Client: The target is a xylose isomerase-like TIM barrel domain-containing protein from Streptococcus criceti, possibly just one domain of it.

Target sequence: MLANVYDLGLRRFEVRREFINDKRTELSGLKKKADIYGISLFYSINEDLFVNSKVNPLLPVLFEEARSLAAPFIKLNTGNSQGVTEQELKKLSAFPLDEIDIRVENNQMPFHASLANCQQTMNMIRNVALPISFVFDTGNWA

Starting minibinder, 81 residues: GKTFKKKEIKLEVKGITFTADVLVQDDVEDEDDKEYIFNSPLRSDNGEDLNVIVAGPIIGKKAFDKSLEKLKIFIEEVVLN

Predicted complex (target, then binder):
């Protein structure tokens, strides 16, 4: 799989967390293979950043896994940001965001509902000056 | 492998210019096969990073043009509103 990415001239590969069975061994193994081929890995996680009006409690585990990949960012689903307080949002500052960026994407939502959720979430993030980026995917908004 | 040429794109929305850097594959002549990769966040007219990243790669000029139209709607509804 990684050799095919290099053979196509790609220098970046998405590691999808839902397809990793043994995270301890497989992530470090993928990192070693990626180093051989000069490929950068990023970590795509089918989990929401915000769950039940809180920062997802899995996030510390996700950062440790991303570190095993040497991933420059993790990509999550935004989730429902409604009800998330500024105090709760500031908990994200405890993570090494200068080393590993958080990127969020609205997926599997109708286009207009996704726009409203993005507007709300972006306003919250800007109010606390967190360096979190939105991924705009034209395919998800069909 | 693939080779790319970096271009700055400009988007006009309600009289305001937004910019981003895009890598355009230049070792493929067929426009339907060219890859487009956004290589920077979206920027405001004063160069400020808006922390919005467009997912890629986008395959083909028609798909890229359609993606730009959707991005303009996103800018108008989310960034400007």

What is the site like?

Consultant: The target offers a strand, S133 to D137, beside a largely hydrophobic helical surface including L115, C118, M122 and W141. The binder pairs a strand with the former and lays its helix on the latter. All structures and outcomes here are computed, not measured.

Client: What does V54G/K70Y/F74L do to the binder?

Consultant: All three original residues touch target F136. K70 also reaches target T138, and F74 target C118 and W141. The mutant ranks far worse, with no reliable pose. Glycine may loosen the strand while leucine underfills the aromatic's space.

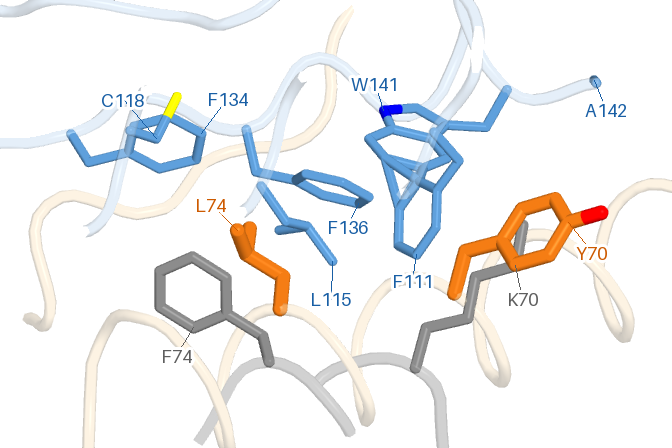
F74L and K70Y near target C118, F136 and W141, with old side chains gray, new ones orange and target residues blue. Only one of the repeated predictions is pictured each time, with dashes for its possible hydrogen bonds; some don't hold up in repeat predictions, and the text doesn't count them.

Client: And L50V/L71M/V78F?

Consultant: L50 grazes target M122 and R126, L71 rests on target F136, and V78 on target L115, C118, Q119 and M122. Together the swaps are predicted to be tolerated, ranking about level, so the start remains the current lead. The pose shifts: M71 keeps its partner, while F78 loses target M122. Staying hydrophobic probably allows the readjustment.

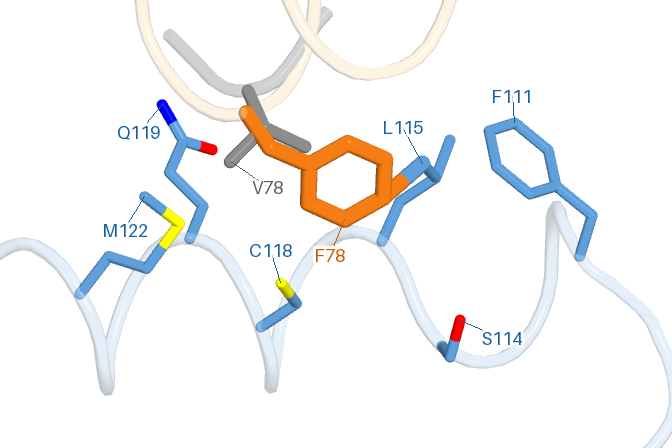
V78F near target L115, C118, Q119 and M122.

Client: What about I16K/L50Q/N51G?

Consultant: I16 has no steady contact and L50 only faint ones, while N51 touches target S133 and hydrogen-bonds backbone to backbone with target F134. Computed binding goes down sharply, and the pose becomes uncertain. Glycine could make that pairing too flexible, or the polar replacements could unsettle the binder's fold.

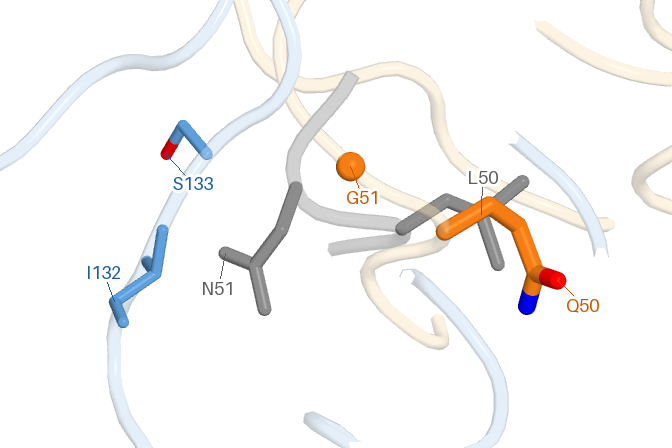
N51G and L50Q overlaid on the earlier pose, near target I132 and S133.

Client: How does K2E/L71P/V78L fare?

Consultant: K2 makes no lasting contact; L71 and V78 are helix residues against target F136 and the patch around target C118, respectively. This is expected to be a much weaker binder, with no convincing placement. Proline is the likeliest cause, since it interrupts a helix's hydrogen bonding.

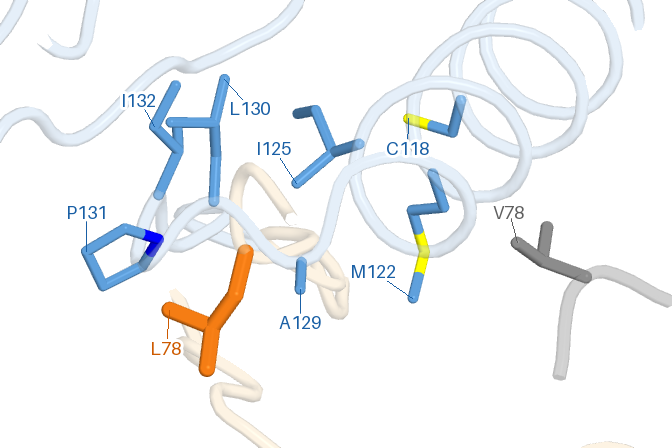
V78L overlaid on the earlier pose, near target C118, M122 and I125.

Client: What about I73T alone?

Consultant: I73 just brushes target F111. Computed binding is essentially unchanged, and the current lead stays. T73 has no steady contact, suggesting that this peripheral touch contributes little.

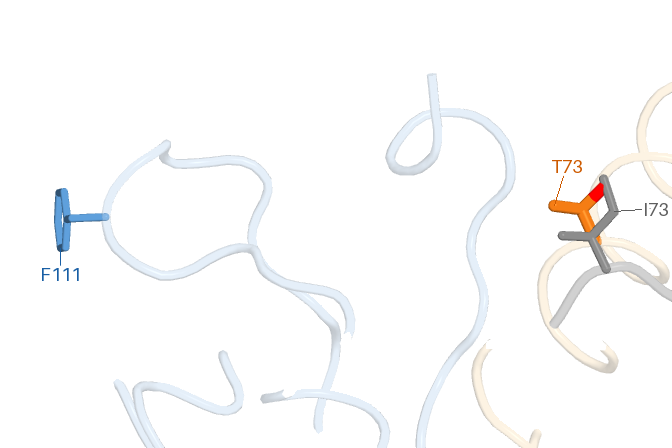
I73T beside target F111.

Client: And K2F/I53V/K70R?

Consultant: K2 is off the interface. I53 touches target R103 and S133 and pairs with the backbone of target F134 and F136. K70 lies on target F136 and T138, hydrogen-bonding to the latter's backbone. The mutant ranks better and becomes the current lead.

In a shifted pose, R70 packs against target F111 and W141 and bonds to the tryptophan's backbone, while binder A55 gains hydrogen bonds to target T138. V53 keeps its pairing but loses target S133, and F2 stays unengaged. Arginine's reach and flat guanidinium may suit these aromatics, but no swap is isolated.

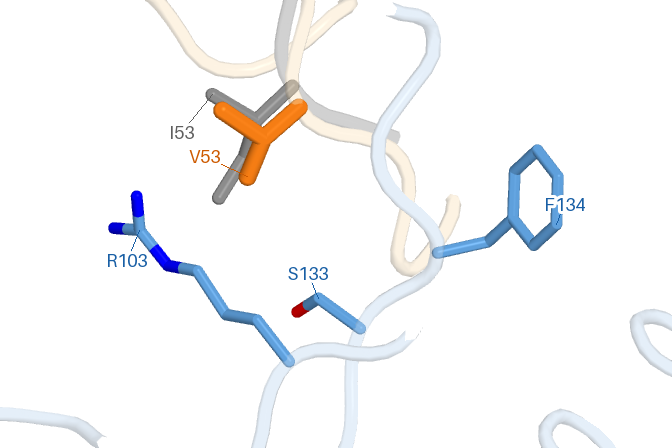
I53V near target R103, S133 and F134.

Client: From there, what does N51D/A55L/R70I do?

Consultant: N51 now touches target I125 and still pairs with target F134. A55 bonds to target F136 and T138, and R70 lies against target F111 and W141. The combination is predicted to be very damaging, leaving no dependable pose. Isoleucine cannot make arginine's side-chain hydrogen bonds, and leucine may crowd the paired strands.

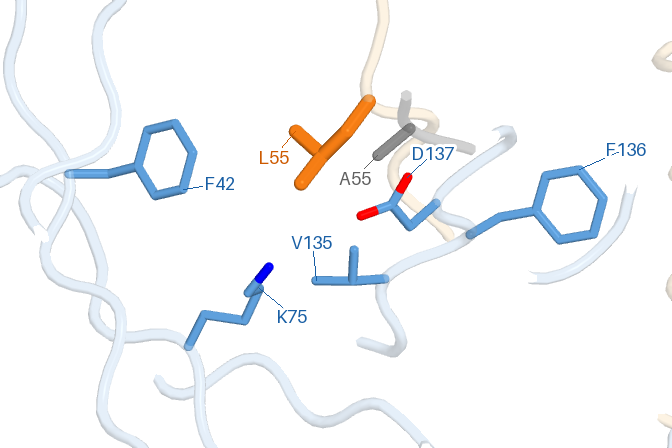
A55L near target V135, F136 and D137.

Client: How about E35Y/I58F/L80I?

Consultant: Only I58 has a steady partner, target T138. The mutant ranks far worse and cannot be placed with confidence. Phenylalanine may be too bulky there, though effects on the binder's own fold are also possible.

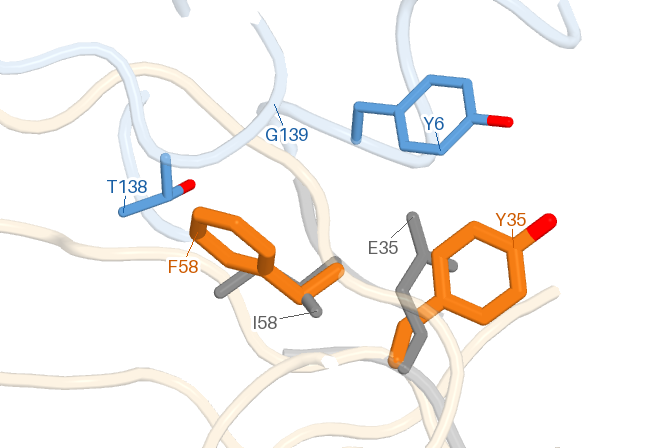
I58F and E35Y overlaid on the earlier pose, near target Y6, T138 and G139.

Client: And I37S/V78E/L80F?

Consultant: I37 and L80 lack stable contacts. V78 covers target L115, C118, Q119 and M122, and its backbone bonds to target R126. These swaps are predicted to weaken binding greatly. E78 gains a hydrogen bond to the backbone of target Q119 but loses target M122 and R126. Charge probably suits this greasy patch poorly, and S37 may also undermine the binder's sheet.

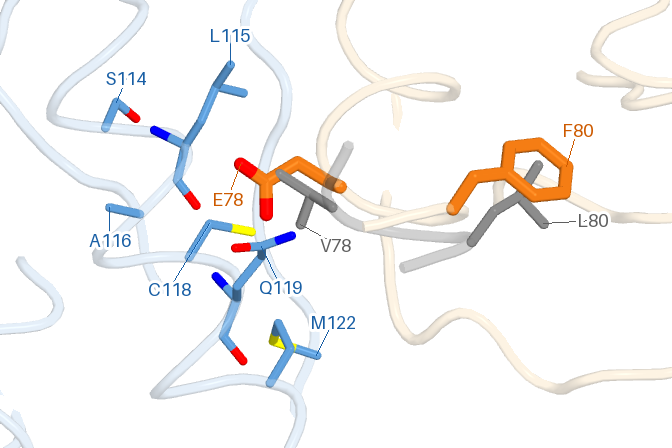
V78E and L80F near target L115, C118, Q119 and M122.

Client: What happens with E35K/A55L/I73L?

Consultant: E35 has no regular partner, A55 pairs with target F136 and T138, and I73 now rests on target F111. Computed binding goes down steeply, with no trustworthy pose. Both mutants containing A55L fare badly, which suggests crowding without proving it.

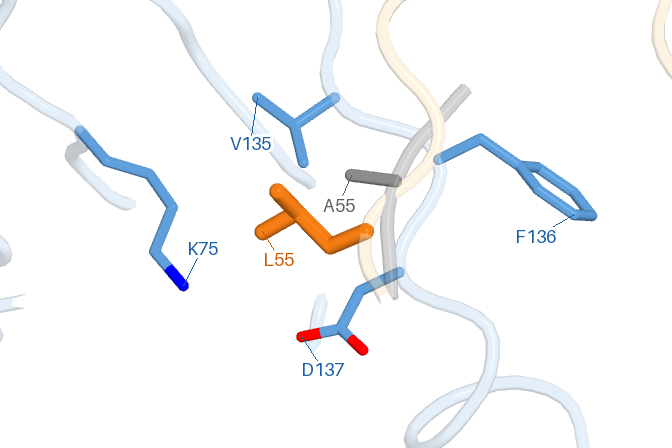
A55L beside target K75, V135, F136 and D137.

Client: What about V52A?

Consultant: V52 sits on the pairing strand, against target M122. The mutant is expected to be a far weaker binder, and its placement is uncertain. This single swap isolates the effect: valine's branched side chain probably both fills space and favors the strand conformation.

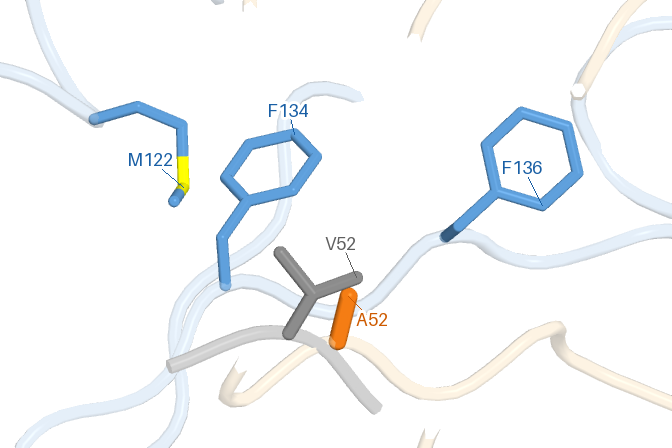
V52A overlaid on the earlier pose, near target M122, F134 and F136.

Client: And F74E?

Consultant: F74 nestles among target C118, F134, F136 and W141. The swap is predicted to be severely damaging, and no clear pose emerges. Replacing the ring with a carboxylate likely sacrifices aromatic packing and puts a charge where it is costly to bury.

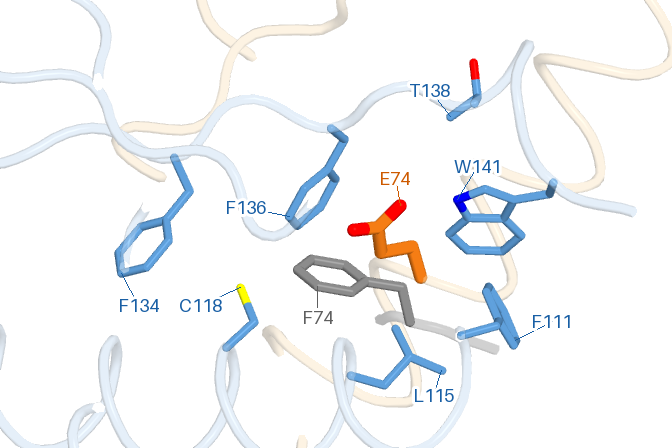
F74E among target C118, F134, F136 and W141.

Client: How does N51R do?

Consultant: N51 touches target I125 and pairs with target F134. Arginine is predicted to strengthen binding, making this the current lead. R51 preserves the pairing and adds a hydrogen bond to the backbone of target L130, although binder F74 loses target W141. The longer donor probably helps by reaching the target's loop carbonyls.

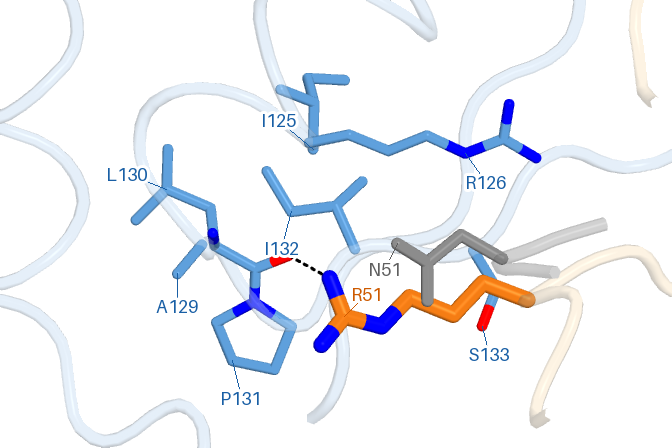
N51R near target I125, L130, P131 and I132.

Client: And E77L?

Consultant: E77 leans on target L115. The mutant ranks worse, so the current lead stays. L77 keeps that contact and adds a backbone hydrogen bond to target Q119, but binder F38 and A55 lose their hold on target T138. Other contacts appear, so the explanation is unclear; a greasier side chain may pull the binder into a less favorable position.

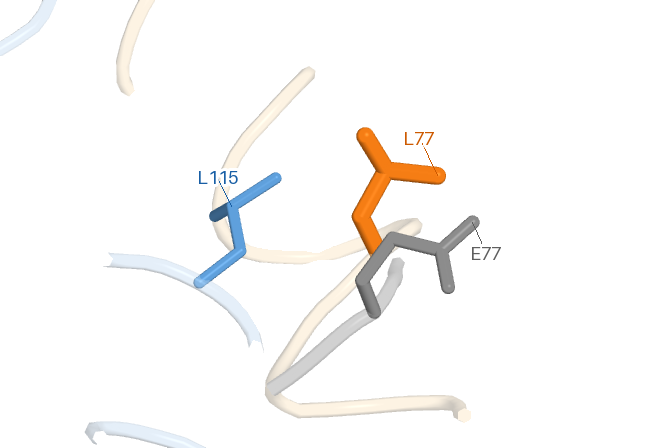
E77L beside target L115.

Client: What about T19S/V53I/S67A?

Consultant: T19 has no steady contact, V53 touches target R103 while pairing with target F134 and F136, and S67 meets target T138. Computed binding goes up, and this becomes the current lead. The restored I53 and new A67 keep the same partners, while S19 stays unengaged. Binder L23 and N39 now reach target L8 and D7, respectively, and R51 trades target L130 for P131. Alanine may steady the helix and isoleucine fill more space, but their contributions cannot be separated.

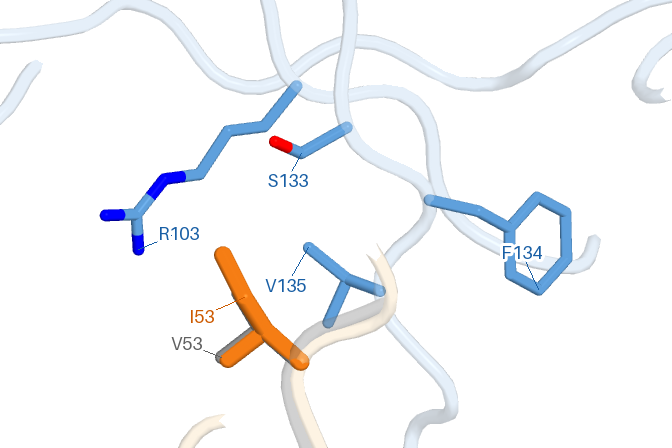
V53I near target R103, S133, F134 and V135.

Client: And R51V/V52W/I73L?

Consultant: R51 hydrogen-bonds to target P131, I132, S133 and F134. V52 now only skims target M122, F134 and F136, and I73 touches target F111. The mutant ranks far worse, without a credible pose. Valine removes arginine's side-chain donors, and tryptophan may overfill the neighboring space.

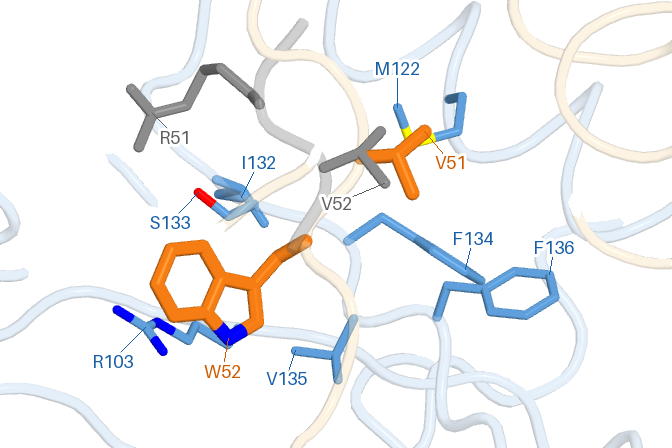
V52W and R51V overlaid on the earlier pose, near target M122, I132, S133 and F134.

Client: Which design is best overall?

Consultant: The one carrying K2F/T19S/N51R/S67A/K70R. It ranks far better than the start, with a confidently predicted interface.

Its sequence: GFTFKKKEIKLEVKGITFSADVLVQDDVEDEDDKEYIFNSPLRSDNGEDLRVIVAGPIIGKKAFDKALERLKIFIEEVVLN

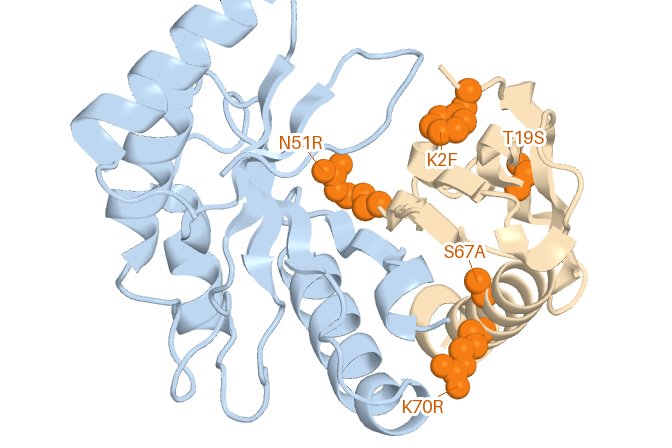
The final complex, with the target pale blue, the binder pale orange and side chains differing from the start as orange spheres.

Client: So what does this target want from a binder?

Consultant: The predictions favor a strand whose positions 51, 53 and 55 pair with target F134, F136 and T138. They favor arginine at 51 to reach the adjoining target loop, valine at 52, isoleucine or valine at 53, and probably a small residue at 55.

On the binder's helix, they favor phenylalanine at 74 among the target's aromatics, hydrophobic residues at 71 and 78, and, less certainly, alanine at 67 and arginine at 70.

They argue against alanine at 52, glutamate at 74 and leucine at 77. Evidence from combined swaps also discourages glycine along the pairing segment, proline in the helix, bulk at 52 or 55 and negative charge at 78.